A nanobody and its variants against a BrnT family toxin

The starting design was a 118-residue nanobody (VHH) set against a bacterial toxin of the BrnT family, where it covered a strand, a neighboring helix and the end of the chain. All structures and outcomes described here were computed, and none was measured in an assay.

Target: MSFEYDPQKAKTNQQKHGVSFAEAEMVFFDPLAIHDLDPDSTTEERFIAVGMGNMGSLLVVVYTLRGDIIRLISARRATKQERKTYETGI

Starting design: QVQLQESGGGLVQPGGSLRLSCAASGFTIRDPYMSWVRQAPGEGREWVSSITNGDGMIYYADSVKGRFTIARDNVKNTLYLLMDSLKSDDTAVYYCARRSYSEFEPSWGQGTQVTVSS

The predicted pose of the binder on its target:
Amino acid sequence: MSFEYDPQKAKTNQQKHGVSFAEAEMVFFDPLAIHDLDPDSTTEERFIAVGMGNMGSLLVVVYTLRGDIIRLISARRATKQERKTYETGI
Amino acid sequence: QVQLQESGGGLVQPGGSLRLSCAASGFTIRDPYMSWVRQAPGEGREWVSSITNGDGMIYYADSVKGRFTIARDNVKNTLYLLMDSLKSDDTAVYYCARRSYSEFEPSWGQGTQVTVSS
Repeated sequence: MSFEYDPQKAKTNQQKHGVSFAEAEMVFFDPLAIHDLDPDSTTEERFIAVGMGNMGSLLVVVYTLRGDIIRLISARRATKQERKTYETGI
Repeated sequence: QVQLQESGGGLVQPGGSLRLSCAASGFTIRDPYMSWVRQAPGEGREWVSSITNGDGMIYYADSVKGRFTIARDNVKNTLYLLMDSLKSDDTAVYYCARRSYSEFEPSWGQGTQVTVSS
């Protein structure tokens, strides 16, 4: 499992949302994460993941797939509504 | 309408093999995160395996790792669970599940019974 990202986007995301892309990568190791097509994608197919980071926070991660590489675009903490959806579980 | 229908369960001896199928309609099975879960009598639901959108990532519960294989056939719009080296602890009703970002509850099939007994 390989990740890539724009370092400047990672810095901006940390400043805006207080979430590192290193923590966001951990969402992809949460087997209970929700993955779906990003409803806001326009020109390129983007996906959204809702899952646990390694610091105990529930995160929402926007990403694309480039072959076998996961490209991180943004990460933020989940809203209350998103947490309820995740916590419904299996 | 999203619909999921599991099949391929049955009675099998310990050490045996089965292939479960989950036929999907109302959506393209490659697009969402798909899971297998199981429920033994008197127990809660237990997550078994998942495959992410685009076949990017595959996950297994520790209890089945190395014995079970999840796969998707996008032509038949069908999810599979290939089960090898079955044990009595694998006896359960097996469900496939679709989770969506926009839905509070997963979509489930009706389930297929797997019984591992001598």

Numbering is sequential along each chain and follows no antibody scheme. In the binder's CDR3, Tyr101 lay against target Asp36, Pro39, Ile48, Val50 and Glu82, while Arg99 reached between target Ile34 and the backbone of Thr85. CDR1 placed Tyr33 over target Ala33 and His35, and CDR2 met target Phe47 through Asn53 and target Phe28 through Met57 and Tyr59. In the framework, Trp47 covered target Pro31 and Leu32, and Val37 and Trp108 touched the target's C-terminal Ile90. Each trial was made from, and compared with, the best design so far, called the parent.

Trial 1 made S100H, which was predicted to disfavor complex formation relative to the parent. Binder Ser100 had formed a hydrogen bond with target Asp36. The variant could not be placed reliably, so its contacts are unknown, although a rigid ring may fit poorly beside this strand. The mutation was dropped.

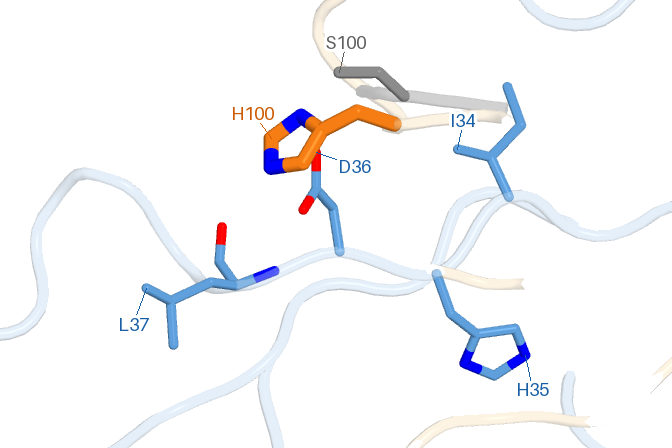
S100H overlaid on the parent's pose near target Ile34, His35 and Asp36, with the old side chain gray, the new one orange and target residues blue. Here and below, any dashes link polar atoms that lie close in one sampled model; the discussion ignores those that don't recur across predictions.

In trial 2, the S100G and S102D variant lost predicted affinity and was set aside. Glycine removed the hydroxyl that bonded to target Asp36, and aspartate put a negative charge where binder Ser102 had grazed that same acid. Repulsion or a looser loop could be responsible, but there was no dependable structure to check.

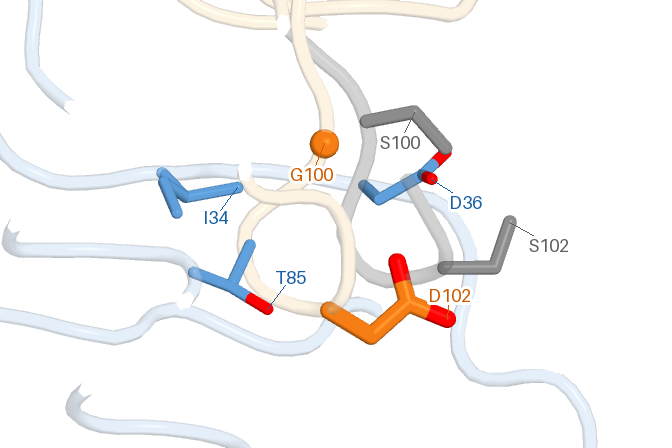
S100G and S102D overlaid on the parent's pose beside target Ile34, Asp36 and Thr85.

Trial 3 made E103H, which on this prediction would leave binding about the same. Both side chains only brushed target Thr85, suggesting that this CDR3 position contributed little to the interface. The parent was retained.

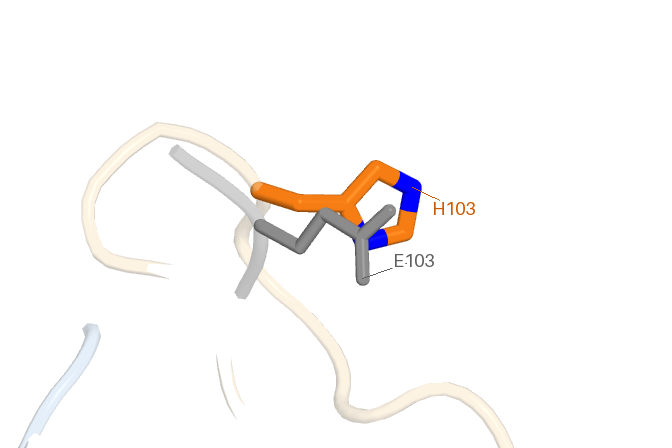
E103H, with no target residue close enough to be drawn.

Trial 4 combined Y59E and S100Y, and the computed effect on binding was negative. Binder Tyr59 had rested on target Phe28, Phe29 and Pro31 and bonded to the Phe28 backbone. Glutamate would plausibly suit that nonpolar patch poorly, and tyrosine at 100 might crowd the strand. No reliable pose emerged, and neither mutation was kept.

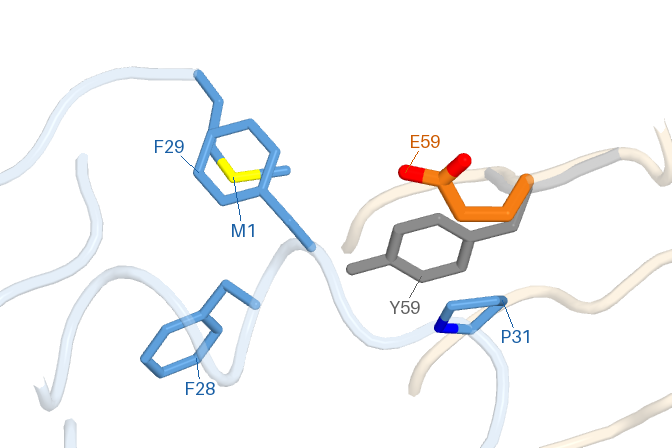
Y59E overlaid on the parent's pose against target Met1, Phe28, Phe29 and Pro31.

In trial 5, R99L with F104Y probably impaired binding, as modelled. Leucine could not supply the hydrogen bond from binder Arg99 to the target Thr85 backbone, and tyrosine added a hydroxyl to the ring that had leaned on Thr85. The complex was too uncertain to show which mattered, and the parent stood.

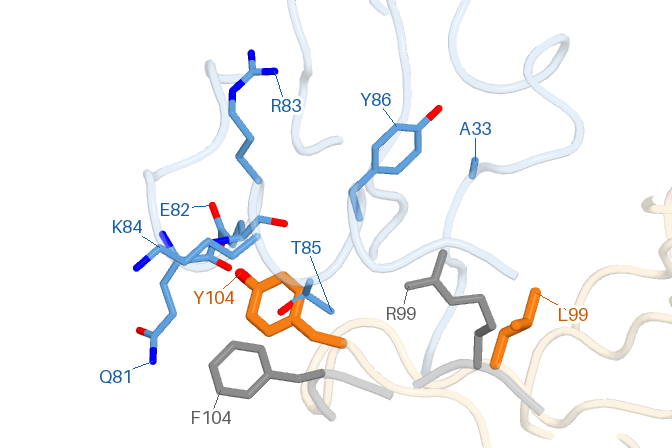
R99L and F104Y overlaid on the parent's pose near target Ala33 and Gln81 through Tyr86.

Trial 6 made R99K, which seemed to leave predicted complex formation unaffected. Lysine kept the contacts with target Ile34 and Gly89 and bonded to the backbones of Thr85 and Gly89. A long, positive hydrogen-bond donor apparently suited the carbonyls at the end of this helix in either form. Arginine stayed.

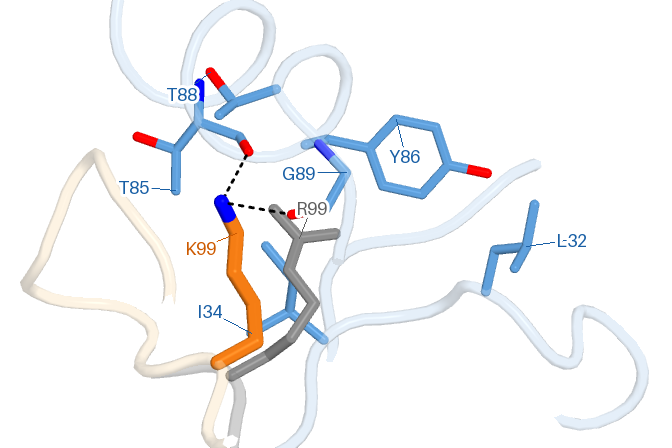
R99K among target Leu32, Ile34, Thr85 and Gly89.

The N53I and Y101R variant of trial 7 lost modelled affinity and was discarded. Binder Asn53 had bonded to target Tyr63, which isoleucine's side chain cannot do. Binder Tyr101 had bonded to target Glu82 and covered Ile48 and Val50, a greasy surface likely to prefer a ring to a charge. Without a trustworthy pose, both explanations remained inferences.

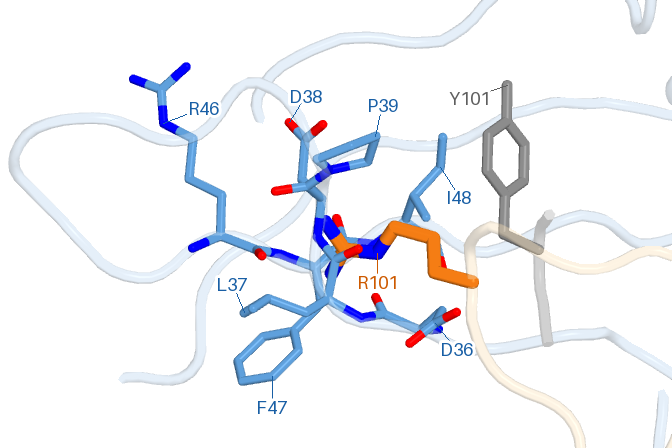
Y101R overlaid on the parent's pose near target Asp36, Pro39, Arg46 and Ile48.

Trial 8 made S100I, and on this prediction binding would be little different. Isoleucine replaced the hydrogen bond to target Asp36 with simple packing, while binder Tyr101 lost touch with target Pro39. The serine's hydrogen bond therefore looked dispensable, although the mutation was not carried forward.

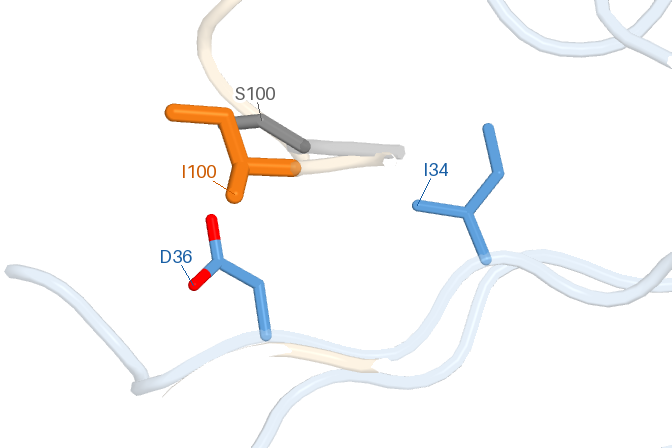
S100I beside target Ile34 and Asp36.

Trial 9 paired R99Q with Y101K, and the predicted effect on binding was negative. The pair shortened and neutralized the side chain that had reached the target Thr85 backbone, and removed the ring over target Ile48 and Val50. Either loss could have mattered. The variant had no well-defined placement and was dropped.

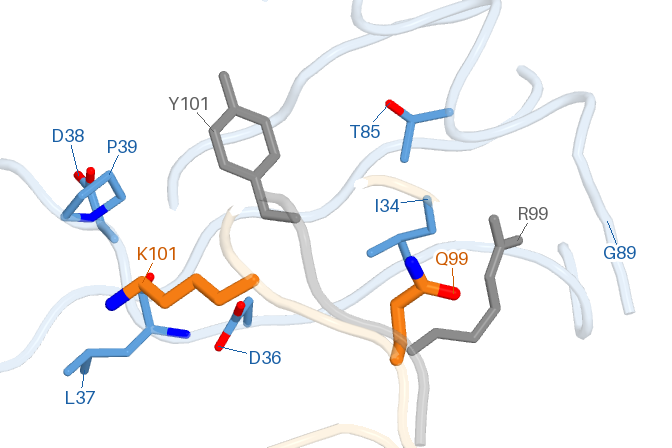
R99Q and Y101K overlaid on the parent's pose near target Ile34, Asp36, Pro39 and Thr85.

In trial 10, Y33E probably improved binding, and by a large predicted margin. Tyrosine had bonded to the backbone of target Pro31 and lain over Ala33 and His35. Glutamate stayed against His35 and bonded to that residue's backbone instead. Binder Arg99 also gained contact with target Ile90 and lost its bond to Thr85. A slimmer, flexible side chain may have fitted this strand better than the ring. This variant became the parent.

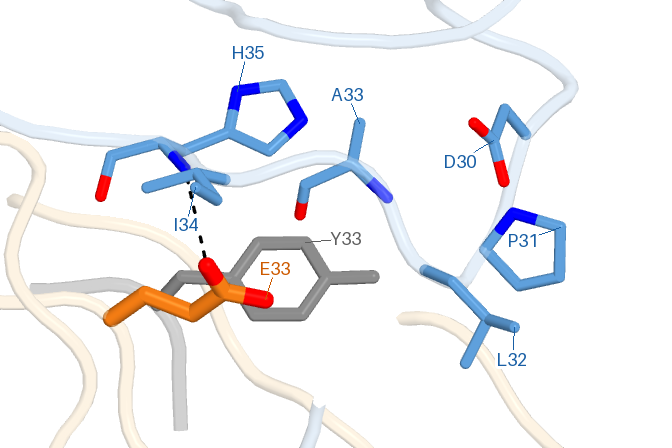
Y33E along target Pro31, Ala33, Ile34 and His35.

Trial 11 made P106G, which seemed in the model to disfavor complex formation relative to the new parent. Binder Pro106 had pressed against target Ile90, whereas glycine made no lasting contact. Lost packing or a more flexible CDR3 could explain the result, and proline was kept.

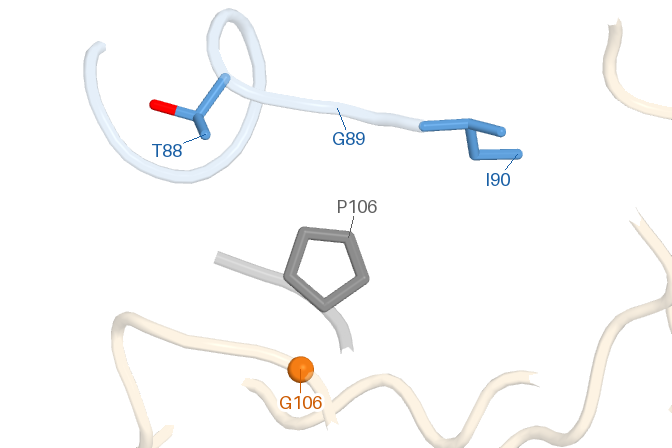
P106G near target Thr88, Gly89 and Ile90.

The E33M and F104I variant of trial 12 gained predicted affinity and became the parent. Methionine gave up glutamate's bond to the target His35 backbone and lay along Ile34 and His35. On the target helix, binder Phe104 had touched Gln81 and Thr85 and bonded through its backbone to Thr88, whereas isoleucine sat against Lys84 and Thr88. Binder Arg99 exchanged a bond to the target Leu32 backbone for bonds to those of Thr85 and Gly89. Better nonpolar fit was plausible, but this trial isolated neither mutation.

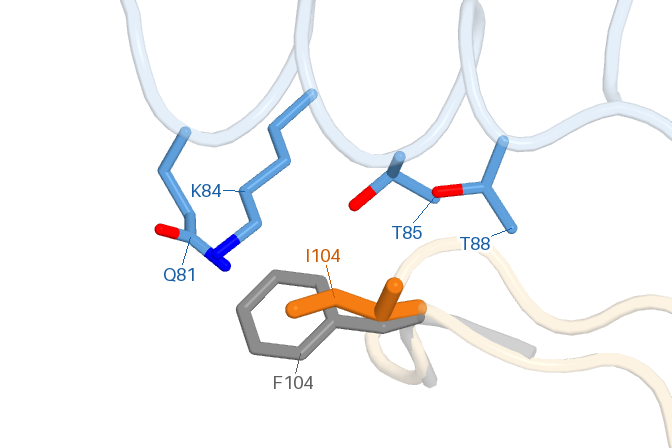
F104I against target Gln81, Lys84, Thr85 and Thr88.

Trial 13 made D31F, which on this prediction would make binding no different. Aspartate had only skimmed target Asp36 and Leu37, while phenylalanine settled against Leu37 and Glu45. Binder Met33 and Asn53 also gained hydrogen bonds to target His35 and Tyr63, respectively. The contacts did not explain why no benefit followed, and the parent stood.

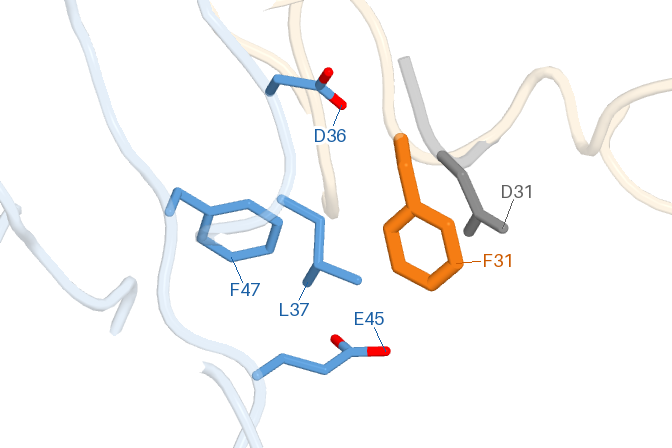
D31F near target Asp36, Leu37, Glu45 and Phe47.

Trial 14 combined M33N and R99L, and the modelled effect on binding was strongly negative. Asparagine offered a shorter, polar side chain where methionine had covered target Ile34 and His35. Leucine could not reproduce arginine's bonds to the target Thr85 and Gly89 backbones. No credible pose was found, the two costs could not be separated, and the pair was dropped.

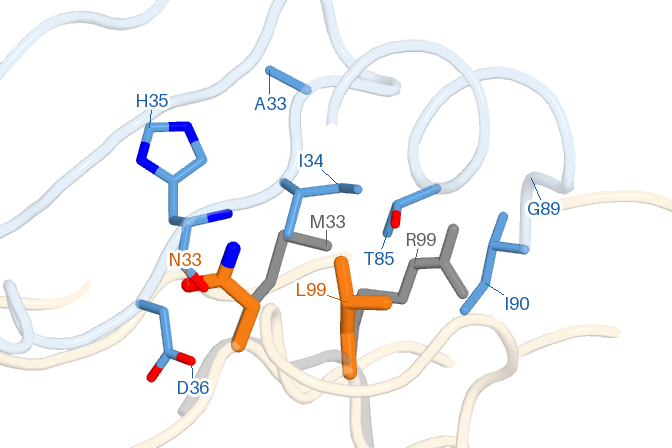
M33N and R99L overlaid on the parent's pose near target Ile34, His35, Thr85 and Gly89.

In trial 15, N53W, R99F and P106S together probably impaired binding, with a large predicted loss. Tryptophan added bulk where asparagine had bonded to the target Asp36 backbone, phenylalanine removed the donor at the end of the target helix, and serine replaced the proline against target Ile90. The variant's placement was unresolved, and none of the three was kept.

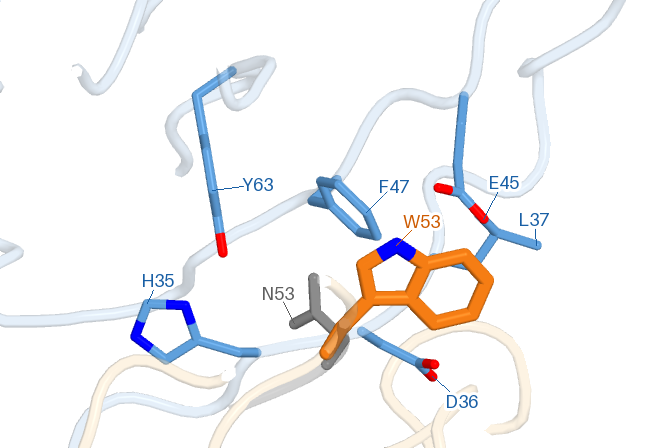
N53W overlaid on the parent's pose among target Asp36, Leu37, Phe47 and Tyr63.

Trial 16 made P32A and S35R, which were predicted to favor complex formation relative to the parent. Binder Pro32 had hardly reached target Asp36, and alanine made no stable contact. Binder Ser35 had touched only target Ile90, whereas arginine lay against Leu32 and Ile90 and bonded to the backbones of Leu32, Ala33 and Ile90. Binder Pro106 and Trp108 lost their contacts with Ile90, and Met57 picked up target Met1. Arginine's bridge between the target's loop and C-terminus was the likelier cause, though it was not tested alone. Both mutations were carried forward.

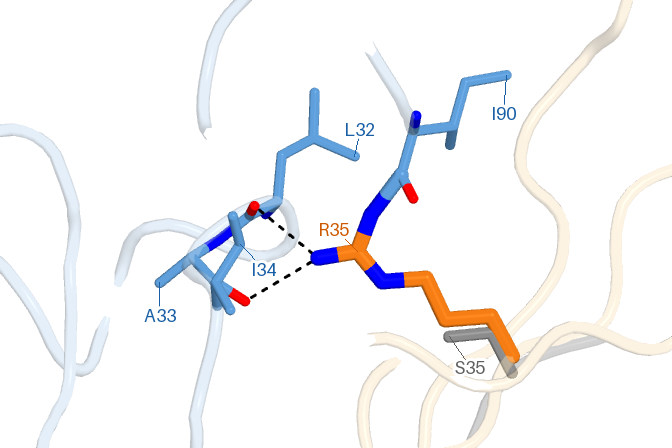
S35R among target Leu32, Ala33, Ile34 and Ile90.

The M33E variant of trial 17 roughly kept its computed affinity. Glutamate restored the bond to the target His35 backbone but gave up methionine's packing against Ala33 and Ile34. The two ways of meeting the strand looked equivalent here, which hinted that the gain in trial 12 owed more to F104I. Methionine remained.

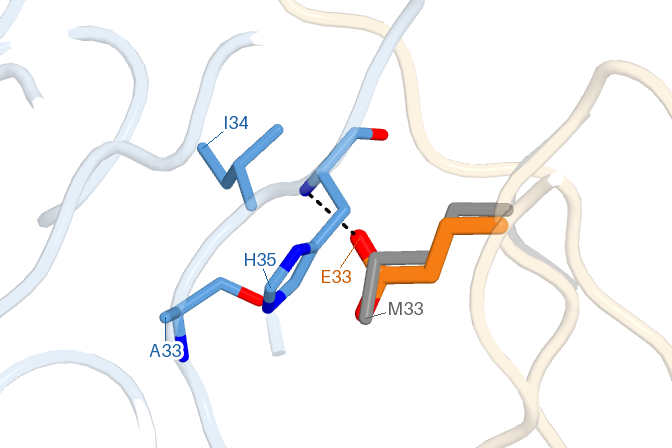
M33E beside target Ala33, Ile34 and His35.

Trial 18 combined N53R, S100L and I104L, which on this prediction would make binding stronger. Arginine at 53 kept target Phe47 and reached Leu37, giving up asparagine's contacts with His35 and Asp36. Leucine at 100 lost the bond to target Asp36 and made only glancing contacts, while leucine at 104 stayed on target Lys84 and Thr88. Binder Tyr101 gained target Pro39, Met57 lost target Met1, and binder Asp31 no longer sat close to the like charge of target Glu45. Relief of that repulsion may have helped, but no single mutation could be credited. This variant became the parent.

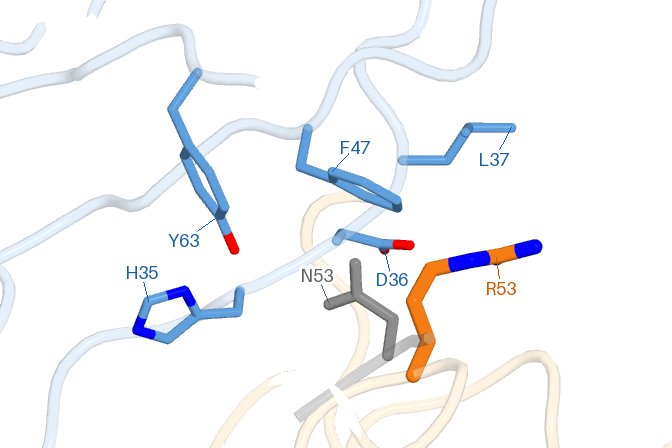
N53R near target His35, Asp36, Leu37, Phe47 and Tyr63.

In trial 19, R99T probably impaired binding, and the predicted loss was large. Threonine still touched target Ile34 but lost arginine's packing against Ile90 and its bonds to the Thr85, Gly89 and Ile90 backbones. Binder Arg35 also shifted a bond from target Ile90 to Gly89. As a lone mutation, this supported the inference that position 99 needed a donor long enough to reach the end of the helix. Arginine was retained.

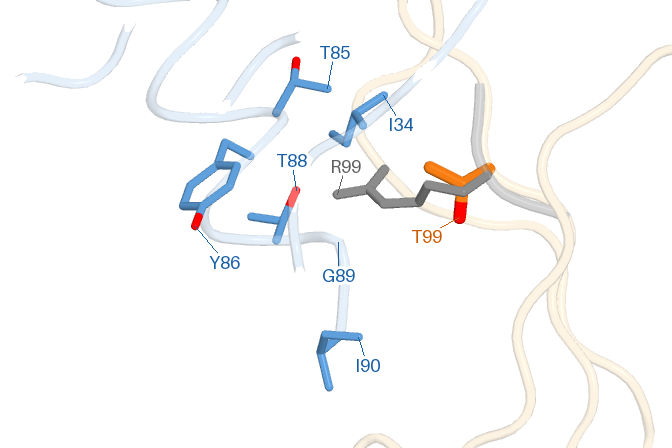
R99T among target Ile34, Thr85, Gly89 and Ile90.

The best design overall came from trial 18 and was predicted to bind far better than the start, with a confidently modelled interface. It differed from the start by P32A, Y33M, S35R, N53R, S100L and F104L.

Final design: QVQLQESGGGLVQPGGSLRLSCAASGFTIRDAMMRWVRQAPGEGREWVSSITRGDGMIYYADSVKGRFTIARDNVKNTLYLLMDSLKSDDTAVYYCARRLYSELEPSWGQGTQVTVSS

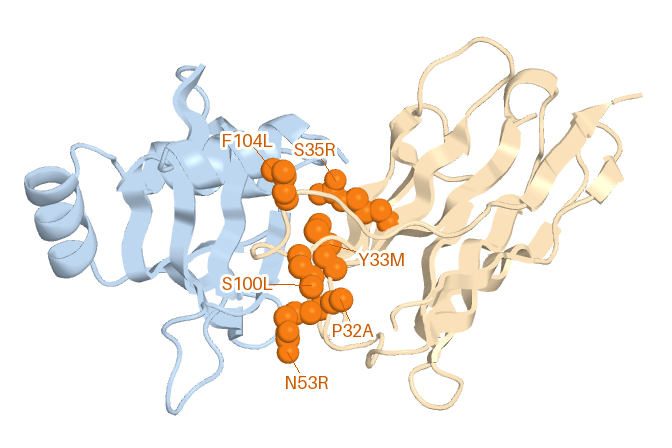
The whole final complex, with the target pale blue, the binder pale orange and side chains that differ from the start as orange spheres.

The predictions favor a binder that offers long, positive side chains to the target's exposed backbone. Binder position 99 carries the clearest case, with arginine bonding to target Thr85, Gly89 and Ile90. Lysine matched arginine in the starting design, and every variant with an uncharged residue there fared worse. Binder Arg35, introduced alongside Ala32, uses the same chemistry to link target Leu32 and Ala33 to Ile90.

Around these, the predictions favor methionine or glutamate over tyrosine at binder position 33, against target His35, and proline over glycine at 106. On the weaker evidence of combined mutations, they favor Tyr101 over target Ile48 and Val50, Tyr59 beside target Phe28, leucine or isoleucine at 104 against target Lys84 and Thr88, and Arg53 on target Leu37 and Phe47. The framework's Val37, Trp47 and Trp108 provide nonpolar cover for target Ile90 in the final model but were never varied. Binder positions 31 and 103 each tolerated the mutation tried, and position 100 accepted serine, isoleucine or leucine. The predictions argue against a ring at 100 and a short or uncharged residue at 99 and, less directly, against a charge in place of Tyr59 or Tyr101.